# Replacements in a minibinder against a Nakamurella three-helix bundle protein

The target was a three-helix bundle dimerization domain-containing protein from Nakamurella sp.

Target sequence: MQNVDATAHEAREIDEVMARLRERFPTVGAERIRGVVEEEHRAFDGRPIRDFVPVFVERAAIERLRRPAA

Starting binder sequence: PARRAMSARELARIRRLIARAKRLLQQVLEEVFEEEEDADAADLAEIYDVVTEFLREVQQDPPDEDDEARLSRIRSKFRRRLRKILRRRAAQ

Computed backbone of the complex, before any changes:
């Protein structure tokens, strides 16, 4: 069971990731950014060590958002 | 109180060592991620497992060396390990 304080810190860091991605990819819609970030974040559900999760979520999201489908 | 059980002072020291290791590992991650333009999902998953392995090592055993020397060794080993993972695809 995680400390409530640690969970709040991770959620805040994920919000900051989304804010940075909106600045880096201004032509990408906020809903797409949120969807990508939430998907990558969910991939870490159940992992016991959480300290680096936001760093990895951001990096993975950048890779996906940098490569448009077309 | 002098048994194998950790004293309050020793717990505080280890807590500080772990916090320093986390900061150091994060700095290396950020440095490497800034340098490498391409890292696919499989590389990122492997690097995540590696960083948690290094942190777990710091948490498990009492150090047999000075804290500063241990942190320096961990930084060097971790950076080298990350470069190996990412350079596997460096067949330009």
């Amino acid at each position: 069971m995680q400390n409530v304080d640690a969970t709040a810190h991770e959620a805040r860091e994920i919000d900051e990731v989304m804010a940075r991605l909106r600045e880096r990819f201004p032509t990408v819609g906020a809903e797409r950014i949120r969807g990508v970030v939430e998907e990558e974040h969910r991939a870490f559900d159940g992992r016991p060590i959480r300290d680096f999760v936001p760093v990895f979520v951001e990096r993975a999201a950048i890779e996906r958002l940098r490569r448009p489908a077309a | 109180p002098a048994r194998r059980a950790m004293s309050a002072r020793e717990l505080a020291r280890i807590r500080r060592l772990i916090a320093r290791a986390k900061r150091l590992l994060q700095q290396v991650l950020e440095e490497v991620f800034e340098e490498e333009e391409d890292a696919d999902a499989a590389d990122l998953a492997e690097i995540y497992d590696v960083v948690t392995e290094f942190l777990r090592e710091v948490q498990q055993d009492p150090p047999d060396e000075d804290d500063e020397a241990r942190l320096s060794r961990i930084r060097s080993k971790f950076r080298r390990r990350l470069r190996k993972i990412l350079r596997r695809r460096a067949a330009q």

All structures and binding changes described here were computational predictions, not experimental observations.

## I47L+Y48A

Replacing two neighbours in binder helix 2, I47L+Y48A, gave a far poorer predicted binder than the starting design. I47 had rested against target F56, while Y48 had contacted target F44, R47 and F56 and hydrogen-bonded to the backbone of target I49. The new design could not be placed reliably on the target, and this pair alone could not show which replacement was responsible. The starting design remained the parent.

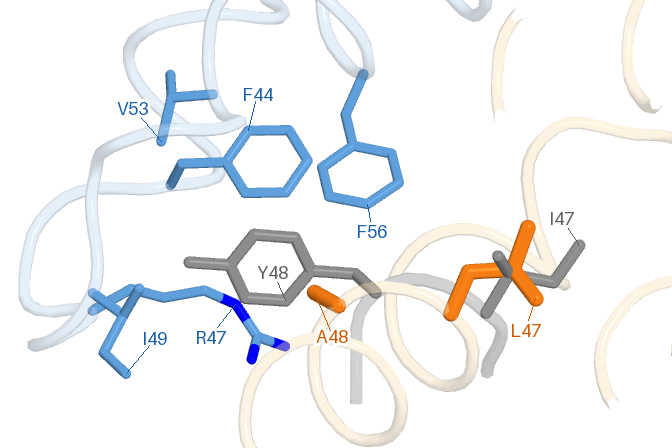
I47L+Y48A with target F44, R47, I49, V53 and F56, showing old side chains in gray, new ones in orange and target residues in blue. Each close-up shows one of several predicted models, with close polar atoms joined by dashes; some don't hold up in repeat predictions, and the text doesn't count them.

## Y48A

With Y48A alone, predicted binding was again far weaker, and the binding arrangement was uncertain. Alanine has neither the ring that lay against the target's aromatic residues nor a hydroxyl to reach its backbone. Losing the tyrosine was therefore enough to account for the previous result, which left the effect of I47L open. The parent kept Y48.

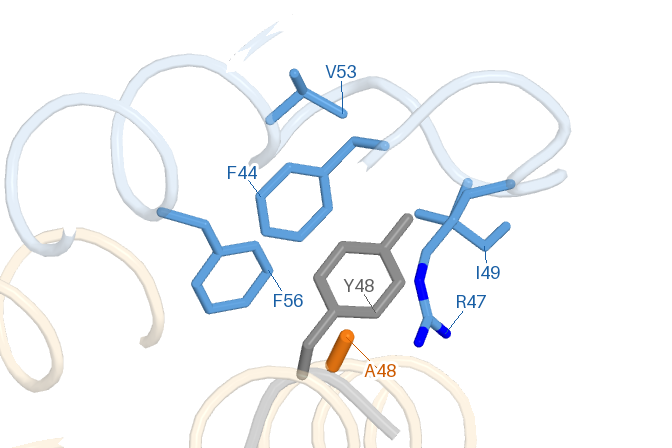
Y48A with target F44, R47, I49, V53 and F56.

## F33L

F33L, in binder helix 1, brought a predicted loss and was dropped. The phenylalanine had lain against target V55, F56 and R59, but no dependable complex emerged with leucine. Since leucine is also hydrophobic, the ring's reach or flat shape probably mattered at this site.

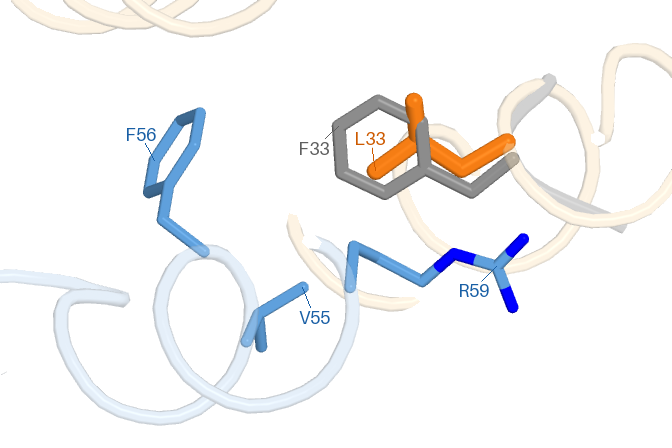
F33L beside target V55, F56 and R59.

## A39E+V51L

The design carrying A39E+V51L was a much poorer predicted binder and was set aside. In the parent, loop residue A39 had only grazed target R59 and E63, and V51 in helix 2 had met target F52 and F56. The new contacts could not be established. Glutamate may have been repelled by target E63, or leucine may have crowded the two rings, but the effects were not separated.

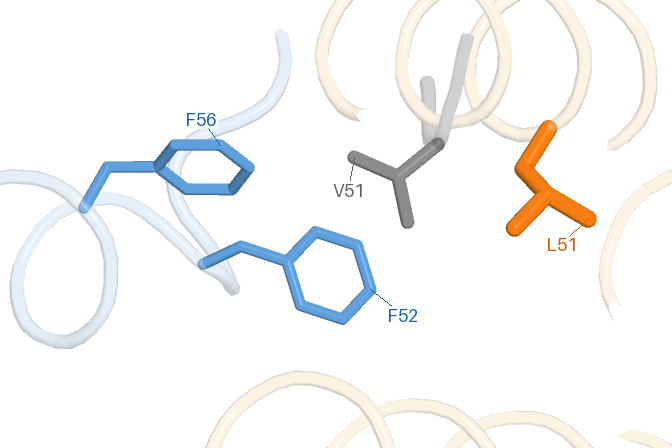
V51L, with the variant laid onto the parent's pose, beside target F52 and F56.

## F33V+D38S

A large predicted loss followed F33V+D38S, so the parent stood. Valine removed the ring that had covered target V55, F56 and R59. Serine removed a charge in the binder's loop that had formed a salt bridge with target R66, though it had also sat near the like-charged target E63. The design had no trustworthy placement. Shrinking position 33 was a plausible cause given F33L, but D38S may have contributed.

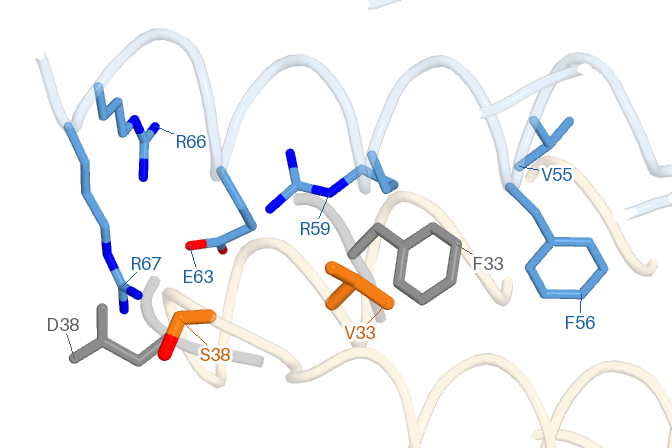
F33V+D38S with target V55, F56, R59, E63, R66 and R67.

## K22E+L25Q

Predicted binding was far weaker with K22E+L25Q in helix 1, and neither replacement was kept. Binder K22 had formed a salt bridge with target D51, and L25 had leaned on target F52. How the new design would sit was unclear. Placing an acid near an aspartate and a polar amide against a hydrophobic ring could each have been costly.

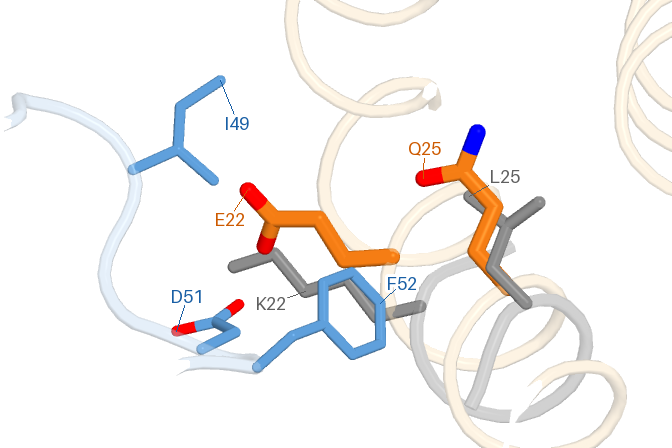
K22E+L25Q near target I49, D51 and F52.

## L55M

L55M, in helix 2, left predicted binding about the same. Methionine contacted target I49 and F52 just as leucine had, suggesting that this site accepted either a branched or an unbranched hydrophobic side chain of similar size. The parent retained L55.

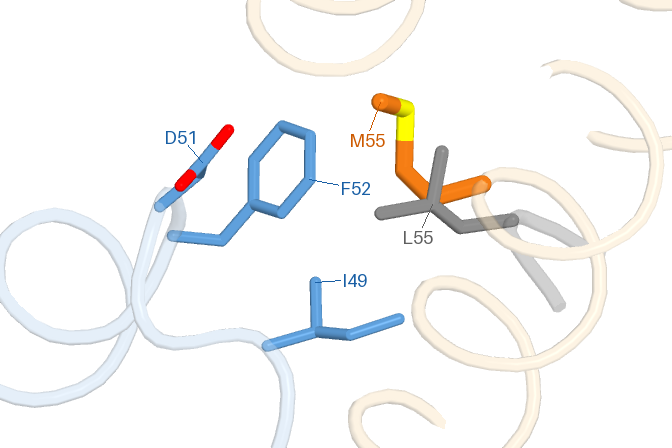
L55M near target I49, D51 and F52.

## A39M+V51T

A39M+V51T made a better predicted binder, which became the parent. Where alanine had scarcely reached the target from the loop, M39 lay against target R59 and made a backbone hydrogen bond to target E63. In helix 2, T51 kept valine's contact with target F52 but not that with F56.

Methionine may have helped by covering the hydrocarbon stretch of the arginine, while threonine preserved roughly the size and branching of valine. Neither replacement was tested alone, so the gain belonged to the pair.

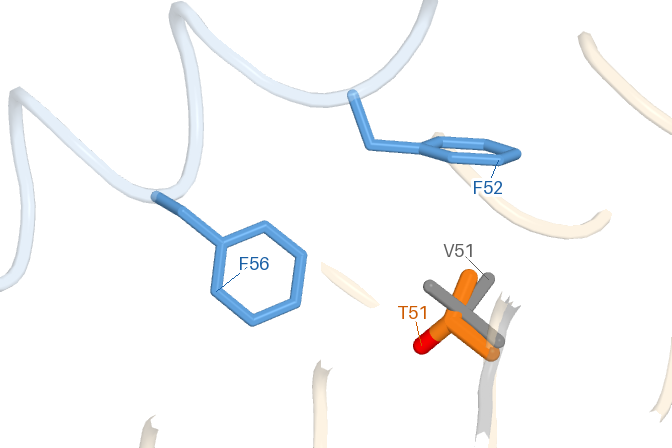
V51T beside target F52 and F56.

## K22T

With K22T in helix 1, there was no appreciable change in predicted binding, and K22 stayed. Threonine gave up the salt bridge to target D51 but still touched that residue and also reached target F52. The bridge thus seemed dispensable, or else was offset by the new contact. Its removal alone was unlikely to explain the result of K22E+L25Q.

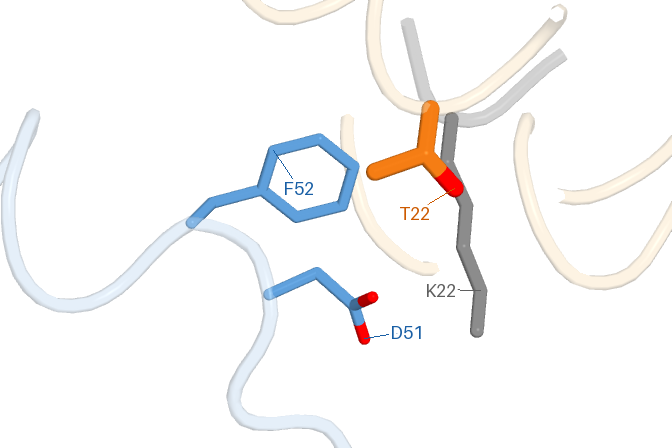
K22T beside target D51 and F52.

## T52E

T52E, in helix 2, produced a predicted gain and was carried forward. Threonine had contacted target I49, and glutamate preserved that contact while adding a salt bridge to target R47, which was also the partner of binder D49. The longer acidic side chain probably suited this spot because its stem could lie along the isoleucine while its tip reached the arginine.

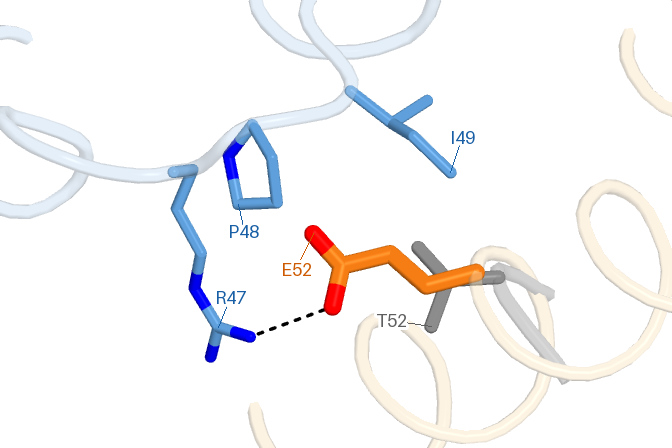
T52E with target R47, P48 and I49.

## L25M

Predicted binding was stronger with L25M in helix 1, and this design became the parent. Both side chains rested on target F52. Elsewhere, binder E37 lost its backbone hydrogen bond to target R59, and binder L44 lost contact with target F56. The more flexible methionine may have fitted the ring better, but the contacts did not explain the gain.

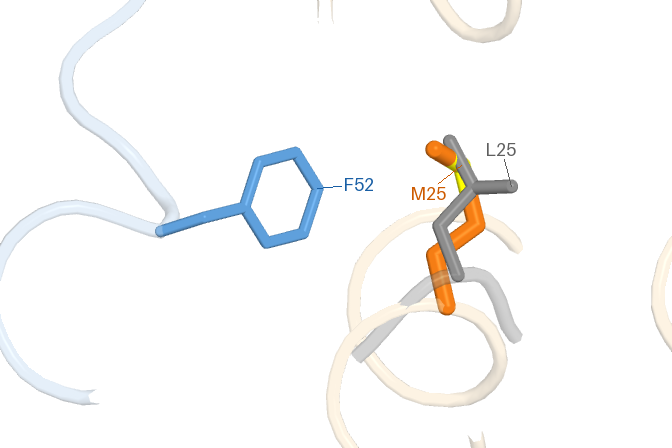
L25M beside target F52.

## Y48L

Y48L yielded a poorer predicted binder and was not retained. Leucine still reached target F44, R47 and F56 from helix 2, but lacked the tyrosine's contacts with target F52 and V53 and its hydrogen bond to the target I49 backbone. Binder Q26 gained contact with target V55, while binder F33 lost a backbone hydrogen bond to target R59. Taken with Y48A, this suggested that hydrophobic bulk did part of the tyrosine's job, and that the ring and hydroxyl did the rest.

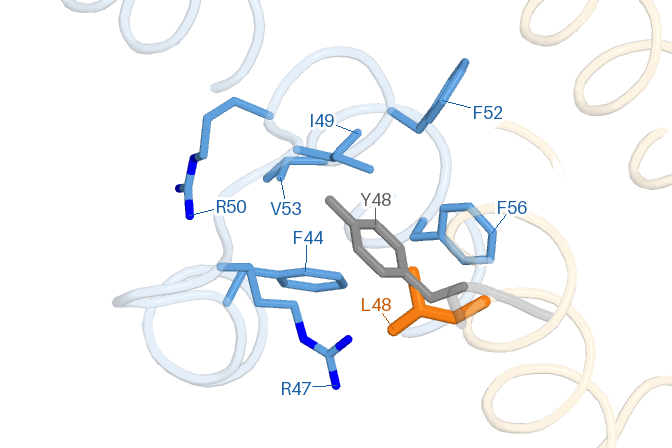
Y48L among target F44, R47, I49, R50, F52, V53 and F56.

## F33Y+E36K

The pair F33Y+E36K caused a large predicted loss and was discarded. Y33 retained its contact and backbone hydrogen bond with target R59, but no longer touched target V55 or F56. In the loop, K36 made the same backbone bond to target R59 as E36 had. Binder Q26, T51 and L55 gained contacts with target V55, F56 and F52, respectively, and binder L44 lost its contact with target R59.

The added hydroxyl may have been poorly accommodated on the hydrophobic patch, and lysine brought a positive charge near an arginine. Either could have contributed.

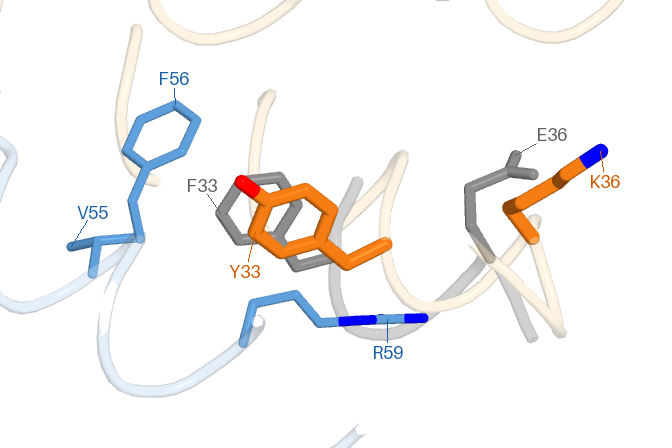
F33Y+E36K with target V55, F56 and R59.

## E30Y+F33Y

E30Y+F33Y, both in helix 1, also made predicted binding far weaker, leaving the parent unchanged. Y30 settled against target V55, which glutamate had only brushed, and binder Q26 reached it too. Y33 held on to target V55 and R59 but again lost F56, and binder Y48 lost contact with target F52. Both designs containing F33Y thus separated position 33 from target F56. That pointed to the tyrosine as a likely cause, although it was never tested alone.

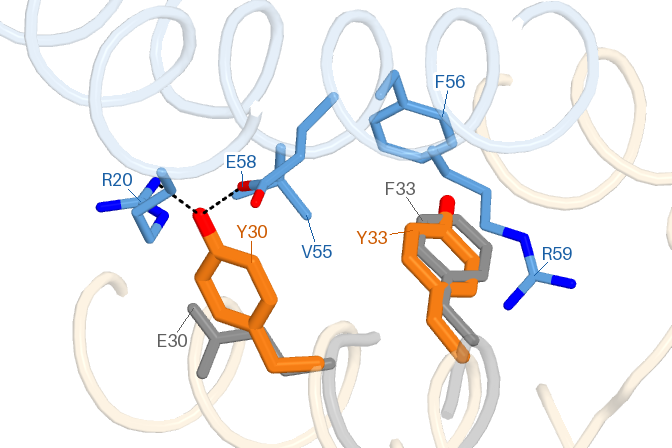
E30Y+F33Y with target R20, V55, F56, E58 and R59.

## Q26R+I47L

The design with Q26R+I47L was a better predicted binder and took over as the parent. In helix 1, Q26 had contacted target F52. R26 instead formed a salt bridge with target E13, hydrogen-bonded to the backbone of target D51 and lay along target V55. In helix 2, L47 met target F56 as isoleucine had. Binder L44 and L55 also regained contact with target F56 and F52, respectively.

Arginine's long stem and charged tip offered a plausible explanation, but a change in packing from I47L could not be excluded. Leucine at position 47 was at least tolerated in this combination.

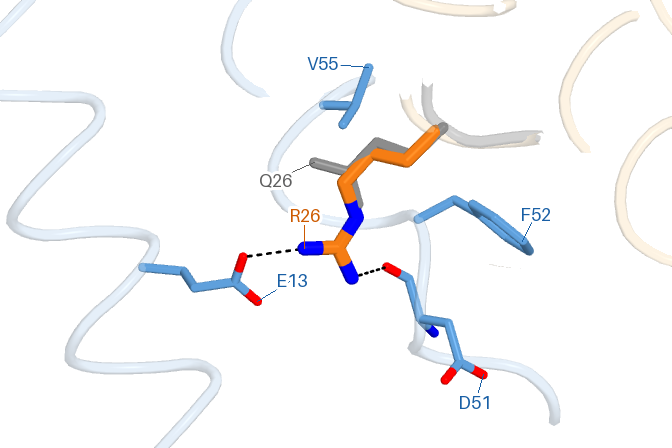
Q26R with target E13, D51, F52 and V55.

## A8P+M39L

Predicted binding was essentially unchanged by A8P+M39L, and the pair was not adopted. Binder position 8, in helix 1, had no consistent contact with the target before or after. In the loop, L39 rested on target R59 as methionine had. Binder R26 lost its salt bridge to target E13 without evident cost, a reason not to credit that bridge alone for the preceding gain.

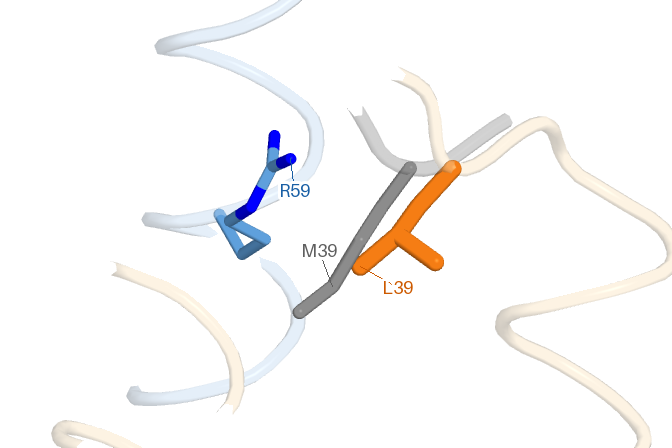
M39L beside target R59.

## A8P

A8P alone gave neither a predicted gain nor a loss, and the parent kept A8. Neither residue engaged the target in any lasting way. Proline usually disrupts helices, but was perhaps tolerated here because it lay early in helix 1, away from the interface. The result also suggested that M39L had been roughly neutral.

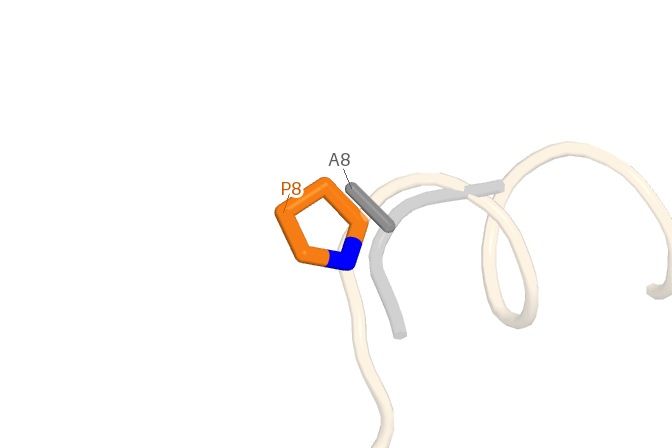
A8P, with no target residue close enough to be drawn.

## L25M+Q26R+A39M+I47L+V51T+T52E

The best design overall combined A39M+V51T, T52E, L25M and Q26R+I47L. It was a far better predicted binder than the starting design, and its interface was modelled with confidence.

Final binder sequence: PARRAMSARELARIRRLIARAKRLMRQVLEEVFEEEEDMDAADLAELYDVTEEFLREVQQDPPDEDDEARLSRIRSKFRRRLRKILRRRAAQ

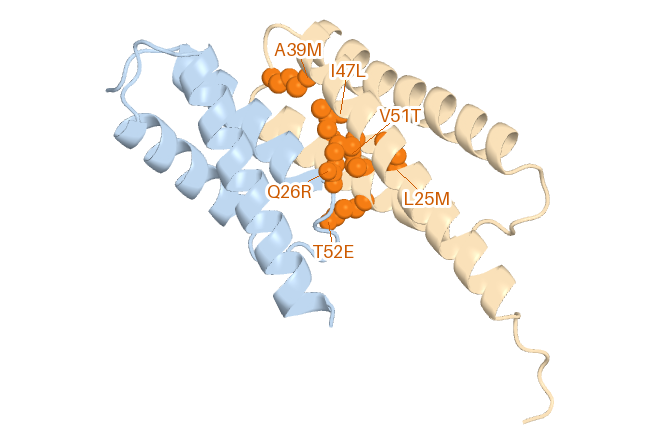
The whole final complex, with the target in pale blue, the binder in pale orange and side chains that differ from the start as orange spheres.

## What the predictions favored for this target

The predictions favored hydrophobic cover for target F52 and F56, supplied by two binder helices. Binder M25, L29, Y48, T51 and L55 surrounded target F52, while binder L29, F33, L44, L47 and Y48 met target F56. Single replacements gave the clearest support to two aromatic side chains: tyrosine at binder position 48, which combined broad packing with a hydrogen bond to the target I49 backbone, and phenylalanine at 33, which spanned target V55, F56 and R59. Methionine was preferred to leucine at binder position 25, whereas either served at 55.

Around this core, the predictions favored long side chains that matched the nearby chemistry. Glutamate at binder position 52 joined D49 in pairing with target R47. Arginine at 26, reaching target E13, D51 and V55, and methionine at 39, lying on target R59, each belonged to a favorable pair, and leucine appeared to serve equally at 39. The binder's loop also made backbone hydrogen bonds from E36 and E37 to target R59 and R66, respectively.

The clearest changes to avoid were smaller aliphatic side chains at binder positions 33 and 48. Tyrosine at 33 accompanied large predicted losses in both designs that carried it. Acids at binder positions 22 and 39, near target D51 and E63, were also suspect, as were L25Q, E30Y, E36K, D38S and V51L, but each appeared only in a pair and could not be blamed individually.